# Fitting a minibinder to DNA-3-methyladenine glycosylase II

Let's begin with the surface the binder covered. On our target, the bacterial repair enzyme DNA-3-methyladenine glycosylase II, helices and loops formed a patch of aromatic and other nonpolar side chains, mixed with charged groups and exposed backbone.

The target sequence: MARCLLTRASIREAESHLANADAVMARLISDNGSCSLHLRRSDPFHALSCSIISQQLSAQAAATIKGRVALLAGDPLAPRAIMAVKDAKLREAGLSFAKIRYIKELAETVSRGALDFDALHGADDAAVLKTLTSVKGVGQWTAEMFMIFSLKRPDIVSLGDAGLQRAARQLYTARGLTPTLARRWSPYGSVASWHLWRHLDQPRSKNTATILPVKKGSKKA

The starting binder, 63 residues forming two helices joined by a loop: MSSSSSRRERILRFFLRFFRAAERLAEEYADDYGDPDSDDGSSPVSQLYFIAVIMLEDLLRRL

Predicted starting complex, target first:
Amino acid sequence: MARCLLTRASIREAESHLANADAVMARLISDNGSCSLHLRRSDPFHALSCSIISQQLSAQAAATIKGRVALLAGDPLAPRAIMAVKDAKLREAGLSFAKIRYIKELAETVSRGALDFDALHGADDAAVLKTLTSVKGVGQWTAEMFMIFSLKRPDIVSLGDAGLQRAARQLYTARGLTPTLARRWSPYGSVASWHLWRHLDQPRSKNTATILPVKKGSKKA
Amino acid sequence: MSSSSSRRERILRFFLRFFRAAERLAEEYADDYGDPDSDDGSSPVSQLYFIAVIMLEDLLRRL
Repeated sequence: MARCLLTRASIREAESHLANADAVMARLISDNGSCSLHLRRSDPFHALSCSIISQQLSAQAAATIKGRVALLAGDPLAPRAIMAVKDAKLREAGLSFAKIRYIKELAETVSRGALDFDALHGADDAAVLKTLTSVKGVGQWTAEMFMIFSLKRPDIVSLGDAGLQRAARQLYTARGLTPTLARRWSPYGSVASWHLWRHLDQPRSKNTATILPVKKGSKKA
Repeated sequence: MSSSSSRRERILRFFLRFFRAAERLAEEYADDYGDPDSDDGSSPVSQLYFIAVIMLEDLLRRL
């Protein structure tokens, strides 16, 4: 049950649950409008490969390198296509040797059926997370983002995500995002997370002073 | 009419402003969190950029 994909119907159920369980979520849902996670479409191999490419880079550098890799290996990236590109060409596109190794090992694993993204939908979240983090180059945060945005799993809350921590401190308590808070949202933690991230990307309001930098230049009235 | 082109320009400007704001916030969060570079291949800055791209894509779909 917790392994169901997010759909329009499950989003409606999720937001009803969240609004009843959490007054902050009720306000966020009213302000943000309905979560759109169910509308996302991505090829799983492409999505995970692009996450590896983007690691430790600015968004601009990542976009540039992804564009160059797409010229070499197609868009979306496919396992056979990327394995056929010479390492030297991927280096020229801007990929580190480590990232080339990680992406080609992932491609090989997918091609031989040792990692089957469709089969992951039948496993519980703990098993999926363990499988994803066994992939070199994929840590816990990257696996959690993939589970939310590509696999559309309904109950993923990344305690290590800086955006969620900031939003939780702004909207709940100075302690930020905790396992107790995440359990309040279960089994729809992914939808709660989306609303926290949606809040974070909005233009700052007059009330953002509580989350503004407290270093130099800040004025408290 | 030209509203679709104008909307794309506004979304691009929002994307660029969001990234700059996220970069400043990530620097401030790094002070709060201590070590911004983690063993999982992400940092506060890279996390915020990843999410910014996702949220921008969602905004583009609403057009």

Every structure here was computed, and every verdict on binding was a prediction from a modeled interface, with nothing measured. Each candidate was made by editing the baseline, the best binder so far, and was compared with it.

## The loop and the start of the second helix

The first candidate carried p.Asp40Ser, which was computed to be strongly unfavorable. Binder Asp40 had rested against target Gly139 and hydrogen-bonded to the backbone of target Trp141. With serine, the binder could not be placed reliably. Perhaps the shorter, neutral side chain gave up an anchor that this version of the loop needed.

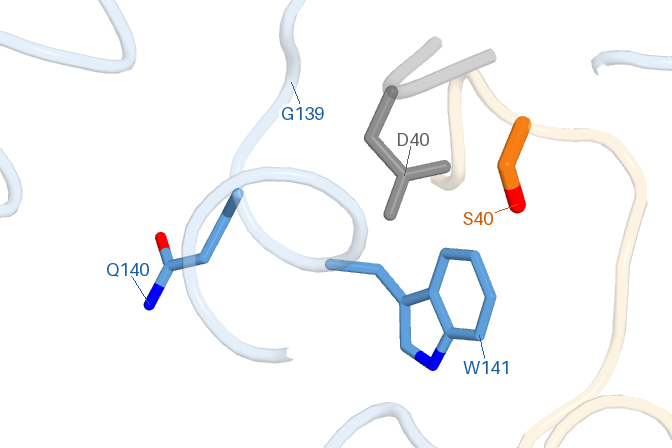
The p.Asp40Ser edit laid onto the baseline pose, with the old side chain in gray, the new in orange, and target Gly139, Gln140 and Trp141 in blue. Dashes in these pictures mark polar contacts in a single prediction; the text follows the consensus of the predictions, so the two can differ.

Next came p.Leu16Phe, p.Asp32Met, p.Gln47Asn and p.Leu48Glu, together computed to be unfavorable. Binder Gln47 had hydrogen-bonded to the backbone of target Gly160 and Ala162, while binder Leu48 had grazed target Gly163 and Leu200. Asparagine may have been too short, or glutamate too polar, but without a dependable pose no single edit could be blamed.

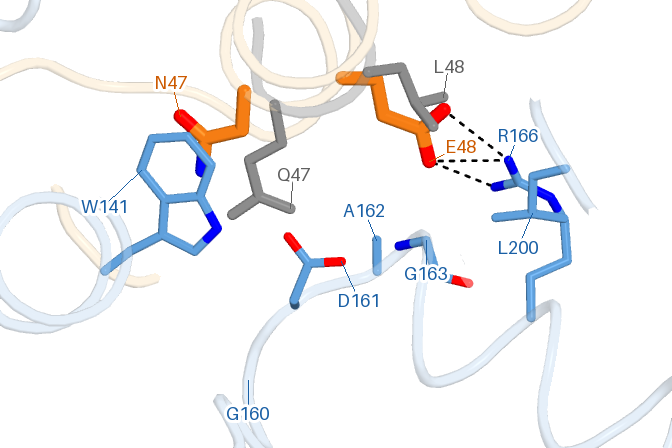
The p.Gln47Asn and p.Leu48Glu edits, with target Trp141, Gly160, Ala162 and Leu200.

The pair p.Asp37Arg and p.Ser43Pro was also computed to be unfavorable. Neither original residue had held a steady contact, and the new placement was uncertain, so contacts offered no explanation.

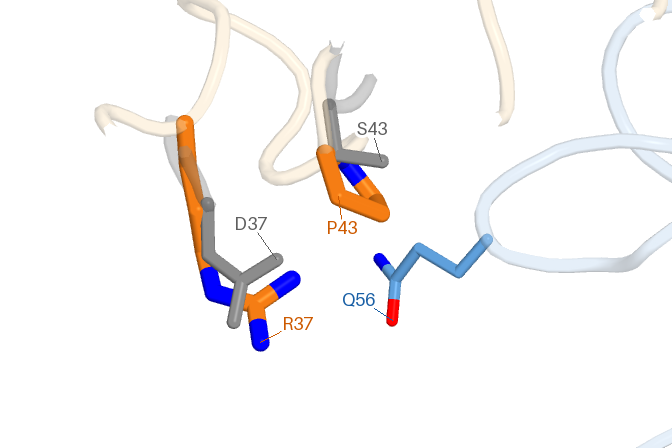
The p.Ser43Pro and p.Asp37Arg edits, with target Gln56.

## The face of the first helix

With p.Phe14Trp and p.Ala21Leu, the computed result was favorable. Binder Phe14 had leaned on target Asp201. Tryptophan, whose ring can donate a hydrogen bond, instead bonded to the backbone at target Trp197 and Arg198 and lay against that arginine. Binder Leu21 reached target Arg166, Leu200 and Asp201, where alanine had made no lasting contact.

The binder also shifted, bringing its Phe18 onto target Trp197 and losing the salt bridge from its Glu57 to target Arg40. Either larger side chain might have driven the gain, and both entered the new baseline.

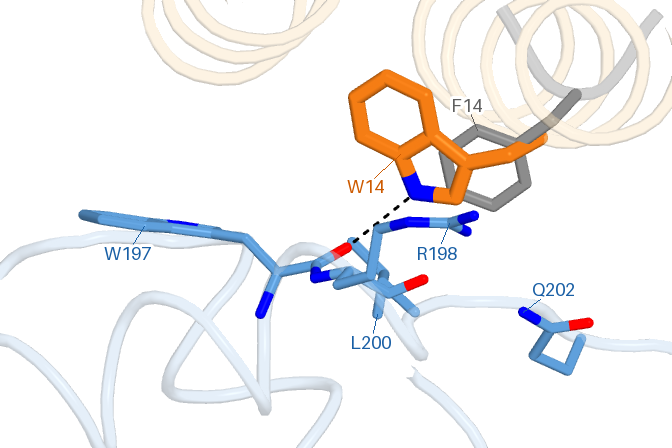
The p.Phe14Trp edit, with the old binder laid onto the new pose beside target Trp197, Arg198, Leu200 and Gln202.

A candidate combining p.Arg17His, p.Leu25Pro, p.Glu28Asp and p.Tyr29Leu was computed to be unfavorable. Binder Arg17 had lain along target Gln202 and Pro203, whereas histidine only brushed target Gln60 in an altered pose. Binder Trp14 lost its hydrogen bonds, although the second helix gained contacts. A proline within the first helix plausibly distorted it, but that edit was never tested alone.

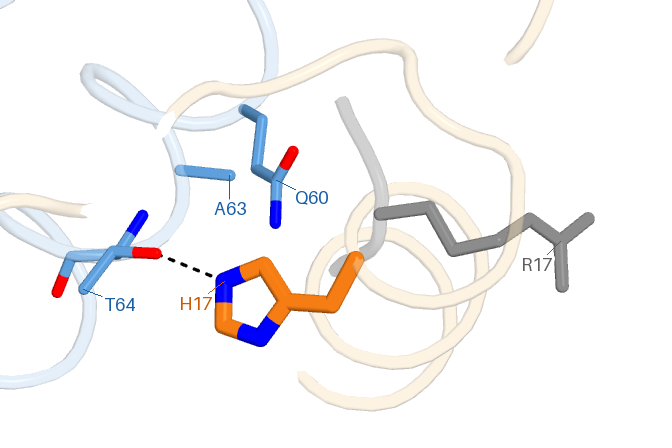
The p.Arg17His edit, with the old binder laid onto the new pose beside target Gln60, Ala63 and Thr64.

## The loop and the aromatic center

Now consider p.Asp40Ser, p.Gly41Val, p.Ile51Val and p.Ile54Met. This set was computed to be favorable and became the baseline. Binder Ser40 gave up aspartate's contacts with target Gly139 and Thr142, but binder Val41 settled against target Gln56 and Leu57, making a backbone-to-backbone hydrogen bond with the glutamine. Binder Ser46 bonded to that glutamine's backbone too.

In the center, the smaller binder Val51 kept target Trp197 while releasing Trp141 and Phe149. The flexible binder Met54 retained target Arg40 and Phe149 and added a hydrogen bond from its own backbone to the arginine. Notice that p.Asp40Ser had been costly alone. The loop's new attachment may have made aspartate dispensable, though no edit here could claim individual credit.

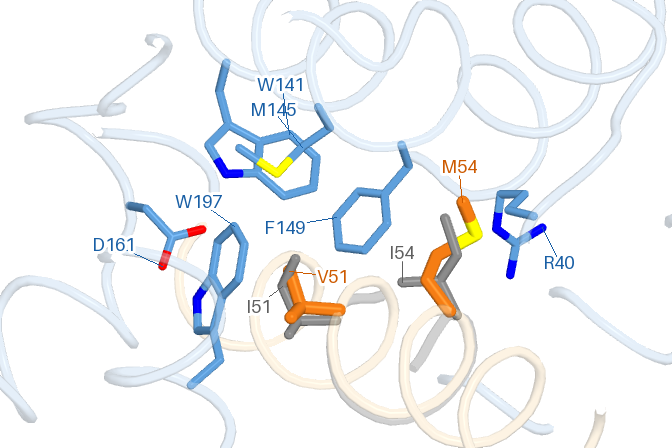
The p.Ile51Val and p.Ile54Met edits, with target Arg40, Trp141, Phe149 and Trp197.

## The first helix and the adjoining loop

Together, p.Trp14Phe, p.Leu21Lys, p.Asp39Glu and p.Leu48Asn were computed to be highly unfavorable, and no trustworthy pose emerged. Phenylalanine lacked the donor that binder Trp14 had offered the target backbone, and lysine would have brought positive charge near target Arg166. Either could have hurt. The other two positions had only skimmed the target.

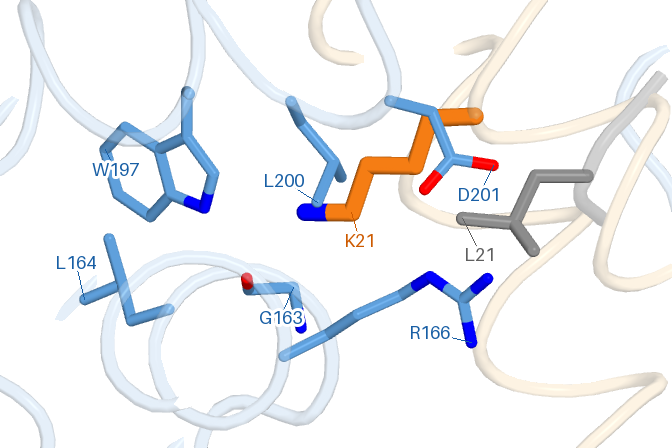
The p.Leu21Lys edit laid onto the baseline pose, with target Arg166, Leu200 and Asp201.

On its own, p.Pro36Asp was computed to be roughly neutral, and the baseline stood. Neither side chain engaged the target steadily, consistent with a tolerant spot in the loop.

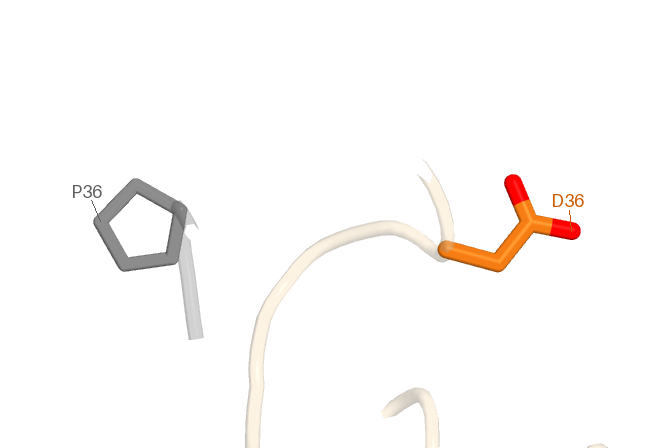
The p.Pro36Asp edit, with the old binder laid onto the new pose and no target residue near enough to draw.

For p.Phe19Leu, p.Arg24Gln, p.Asp31Tyr and p.Ser40Gly, the computed outcome was very unfavorable, with the binder's placement unresolved. Binder Arg24 had formed a salt bridge with target Asp201, despite sitting near the positive target Arg166. The other three had made only glancing contacts. Losing the bridge, or loosening the loop with glycine, might have contributed.

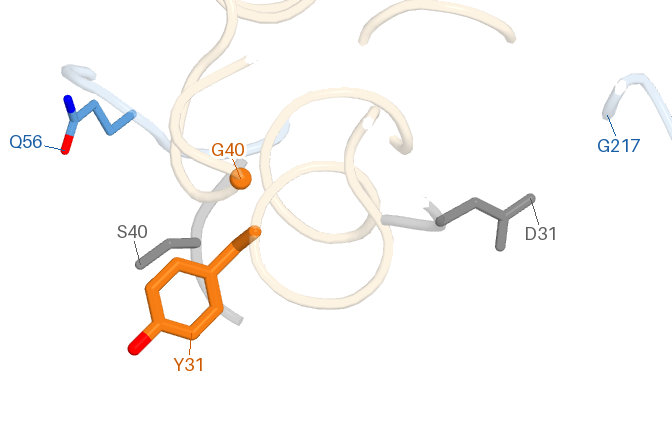
The p.Asp31Tyr and p.Ser40Gly edits laid onto the baseline pose, with target Gln56 and Gly217.

The single edit p.Asp32Thr was computed to be strongly unfavorable. Binder Asp32 had no regular partner on the target, yet the candidate found no convincing pose. Contacts did not explain this, though the aspartate may have helped shape the loop.

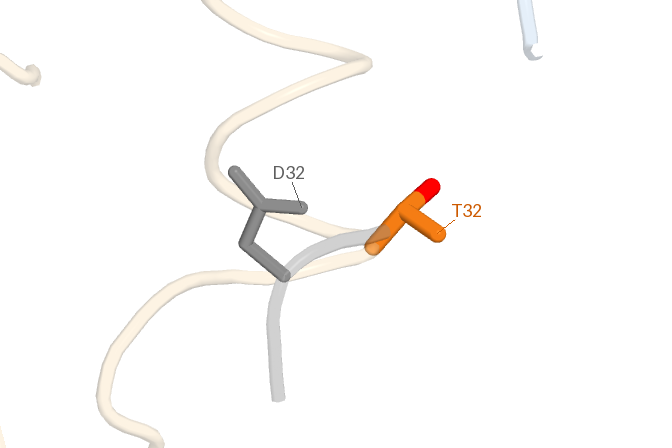
The p.Asp32Thr edit laid onto the baseline pose, with no target residue within drawing range.

## The acidic side of the second helix

What about p.Glu57Leu? It was computed to be sharply unfavorable. In this baseline, binder Glu57 again formed a salt bridge with target Arg40, which the uncharged leucine scarcely reached. The pose moved, and despite some new contacts, binder Trp14 lost its hydrogen bonds and binder Leu21 left target Arg166. Since an earlier candidate had improved while losing this bridge, the wider rearrangement probably mattered too.

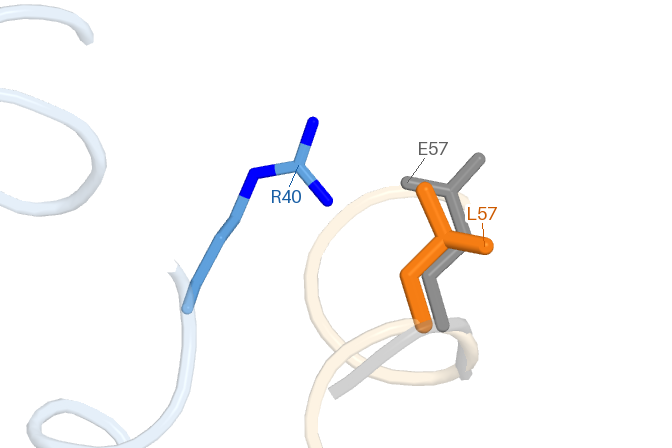
The p.Glu57Leu edit, with target Arg40.

One position along, p.Asp58Tyr was computed to be unfavorable by a wide margin. Binder Asp58 had nestled against target Arg40 in a salt bridge, and tyrosine left no credible placement. A bulky, neutral ring was presumably a poor substitute for a compact negative charge.

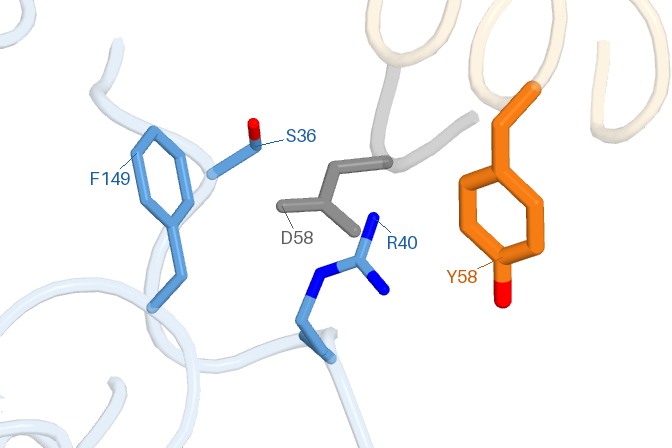
The p.Asp58Tyr edit laid onto the baseline pose, with target Ser36, Arg40 and Phe149.

## Along the first helix

Pairing p.Leu21His with p.Glu27Tyr was computed to be heavily unfavorable and left the pose in doubt. Binder Leu21 had fitted against target Arg166, Leu200 and Asp201, while binder Glu27 had only flanked target Lys219 and Lys220. Both polar replacements for leucine had now fared badly, suggesting a nonpolar preference, although each came with other edits.

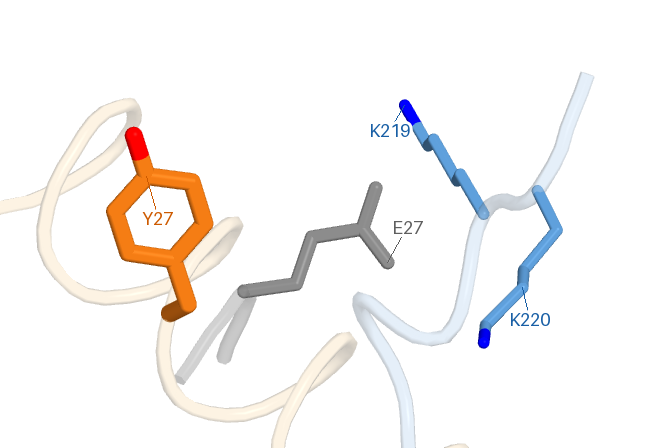
The p.Glu27Tyr edit laid onto the baseline pose, with target Lys219 and Lys220.

Then came p.Phe18Met, which was computed to be favorable and joined the baseline. Binder Phe18 had touched target Trp197 and Leu200, and methionine kept only the leucine. Meanwhile, binder Phe19 gained contact with target Ala59, and binder Arg61 no longer sat near the like charge of target Arg40. A slimmer, more flexible side chain may have let the whole binder seat better.

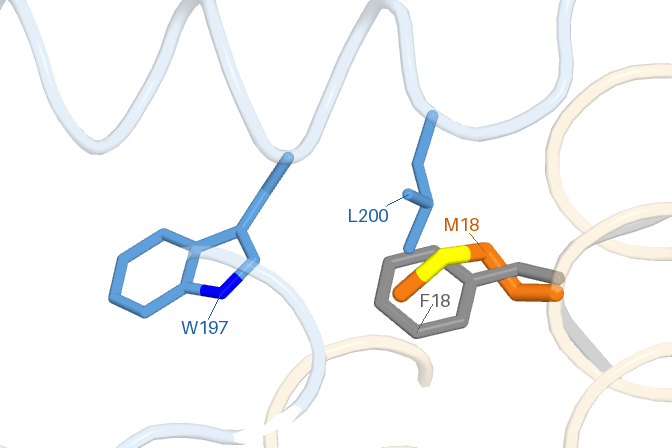
The p.Phe18Met edit, with target Trp197 and Leu200.

## The loop and the ends of the second helix

The edits p.Asp37Arg and p.Asp39Pro were computed to be strongly unfavorable. Binder Asp39 had lightly touched target Gln56, and neither new residue held a contact. In a shifted pose, binder Phe19 left target Ala59 and binder Arg24 lost its bridge to target Asp201. The effect seemed indirect, perhaps arising from the loop's shape or charge.

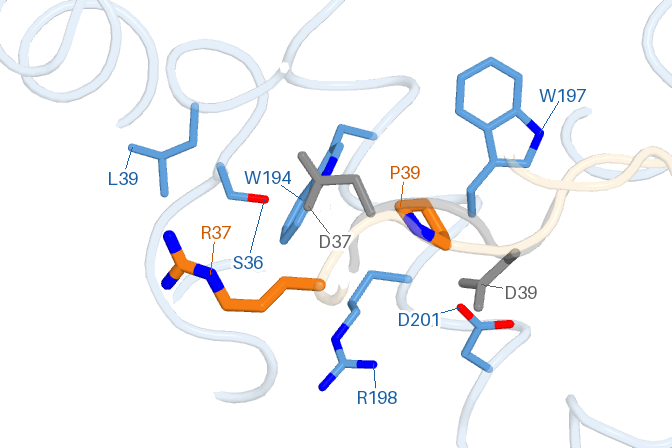
The p.Asp39Pro and p.Asp37Arg edits, with the old binder laid onto the new pose and target Leu39, Trp194, Trp197 and Arg198 drawn.

A candidate with p.Pro44Trp, p.Leu59Gln, p.Arg61Trp and p.Arg62Ser was computed to be unfavorable. The first three positions kept their partners, with binder Gln59 adding a hydrogen bond to target Arg198 and binder Trp61 reaching target Arg40. But the short binder Ser62 lost arginine's hydrogen bonds to the backbone of target Ser34 and Cys35, and binder Gln47 lost those to target Gly160 and Ala162. These losses may have outweighed the additions.

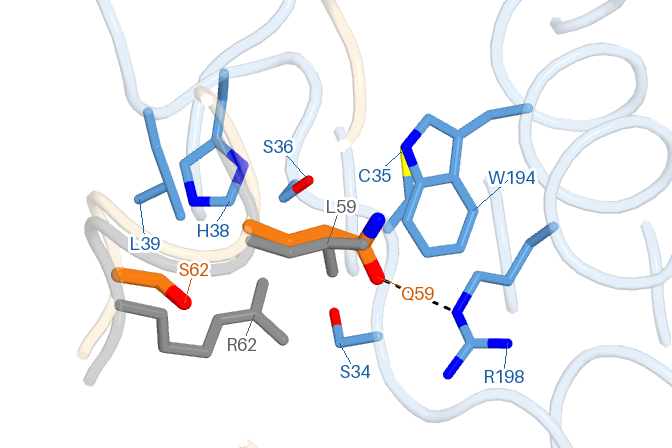
The p.Arg62Ser and p.Leu59Gln edits, with target Ser34, Cys35, Leu39, Trp194 and Arg198.

## The whole interface

The best design carried p.Phe14Trp, p.Phe18Met, p.Ala21Leu, p.Asp40Ser, p.Gly41Val, p.Ile51Val and p.Ile54Met. It was computed to be far more favorable than the start, with a confidently modeled interface.

Its sequence: MSSSSSRRERILRWFLRMFRLAERLAEEYADDYGDPDSDSVSSPVSQLYFVAVMMLEDLLRRL

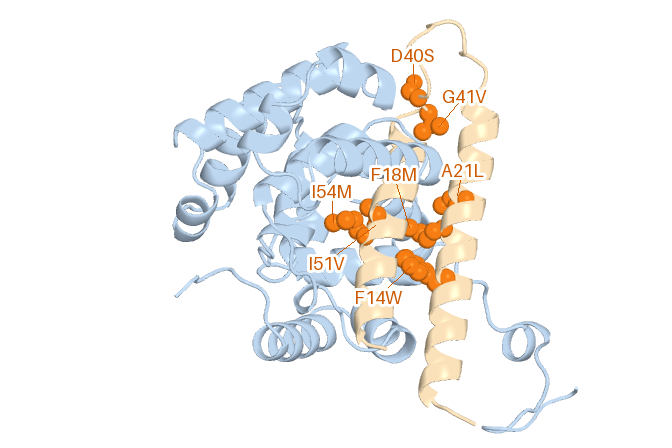
The whole final complex, with the target in pale blue, the binder in pale orange, and side chains that differ from the start as orange spheres.

So what did this target want? On the binder's first helix, the predictions favored tryptophan at 14 to hydrogen-bond with target backbone, and methionine at 18 and leucine at 21 against target Leu200. Of these, only methionine's benefit was isolated. On the second helix, the nonpolar binder Phe50, Val51, Met54 and Met55 covered the target's aromatic center, though positions 50 and 55 were never varied.

Around that center, the predictions favored acidic side chains at binder positions 57 and 58, facing target Arg40. They also favored designs that held the target's exposed backbone through binder Val41 and Ser46 and the long, polar Gln47 and Arg62. They ran against candidates that shortened those long side chains, made binder position 21 polar, put proline within the first helix, or replaced binder Asp32 or Asp37, even though neither aspartate steadily touched the target.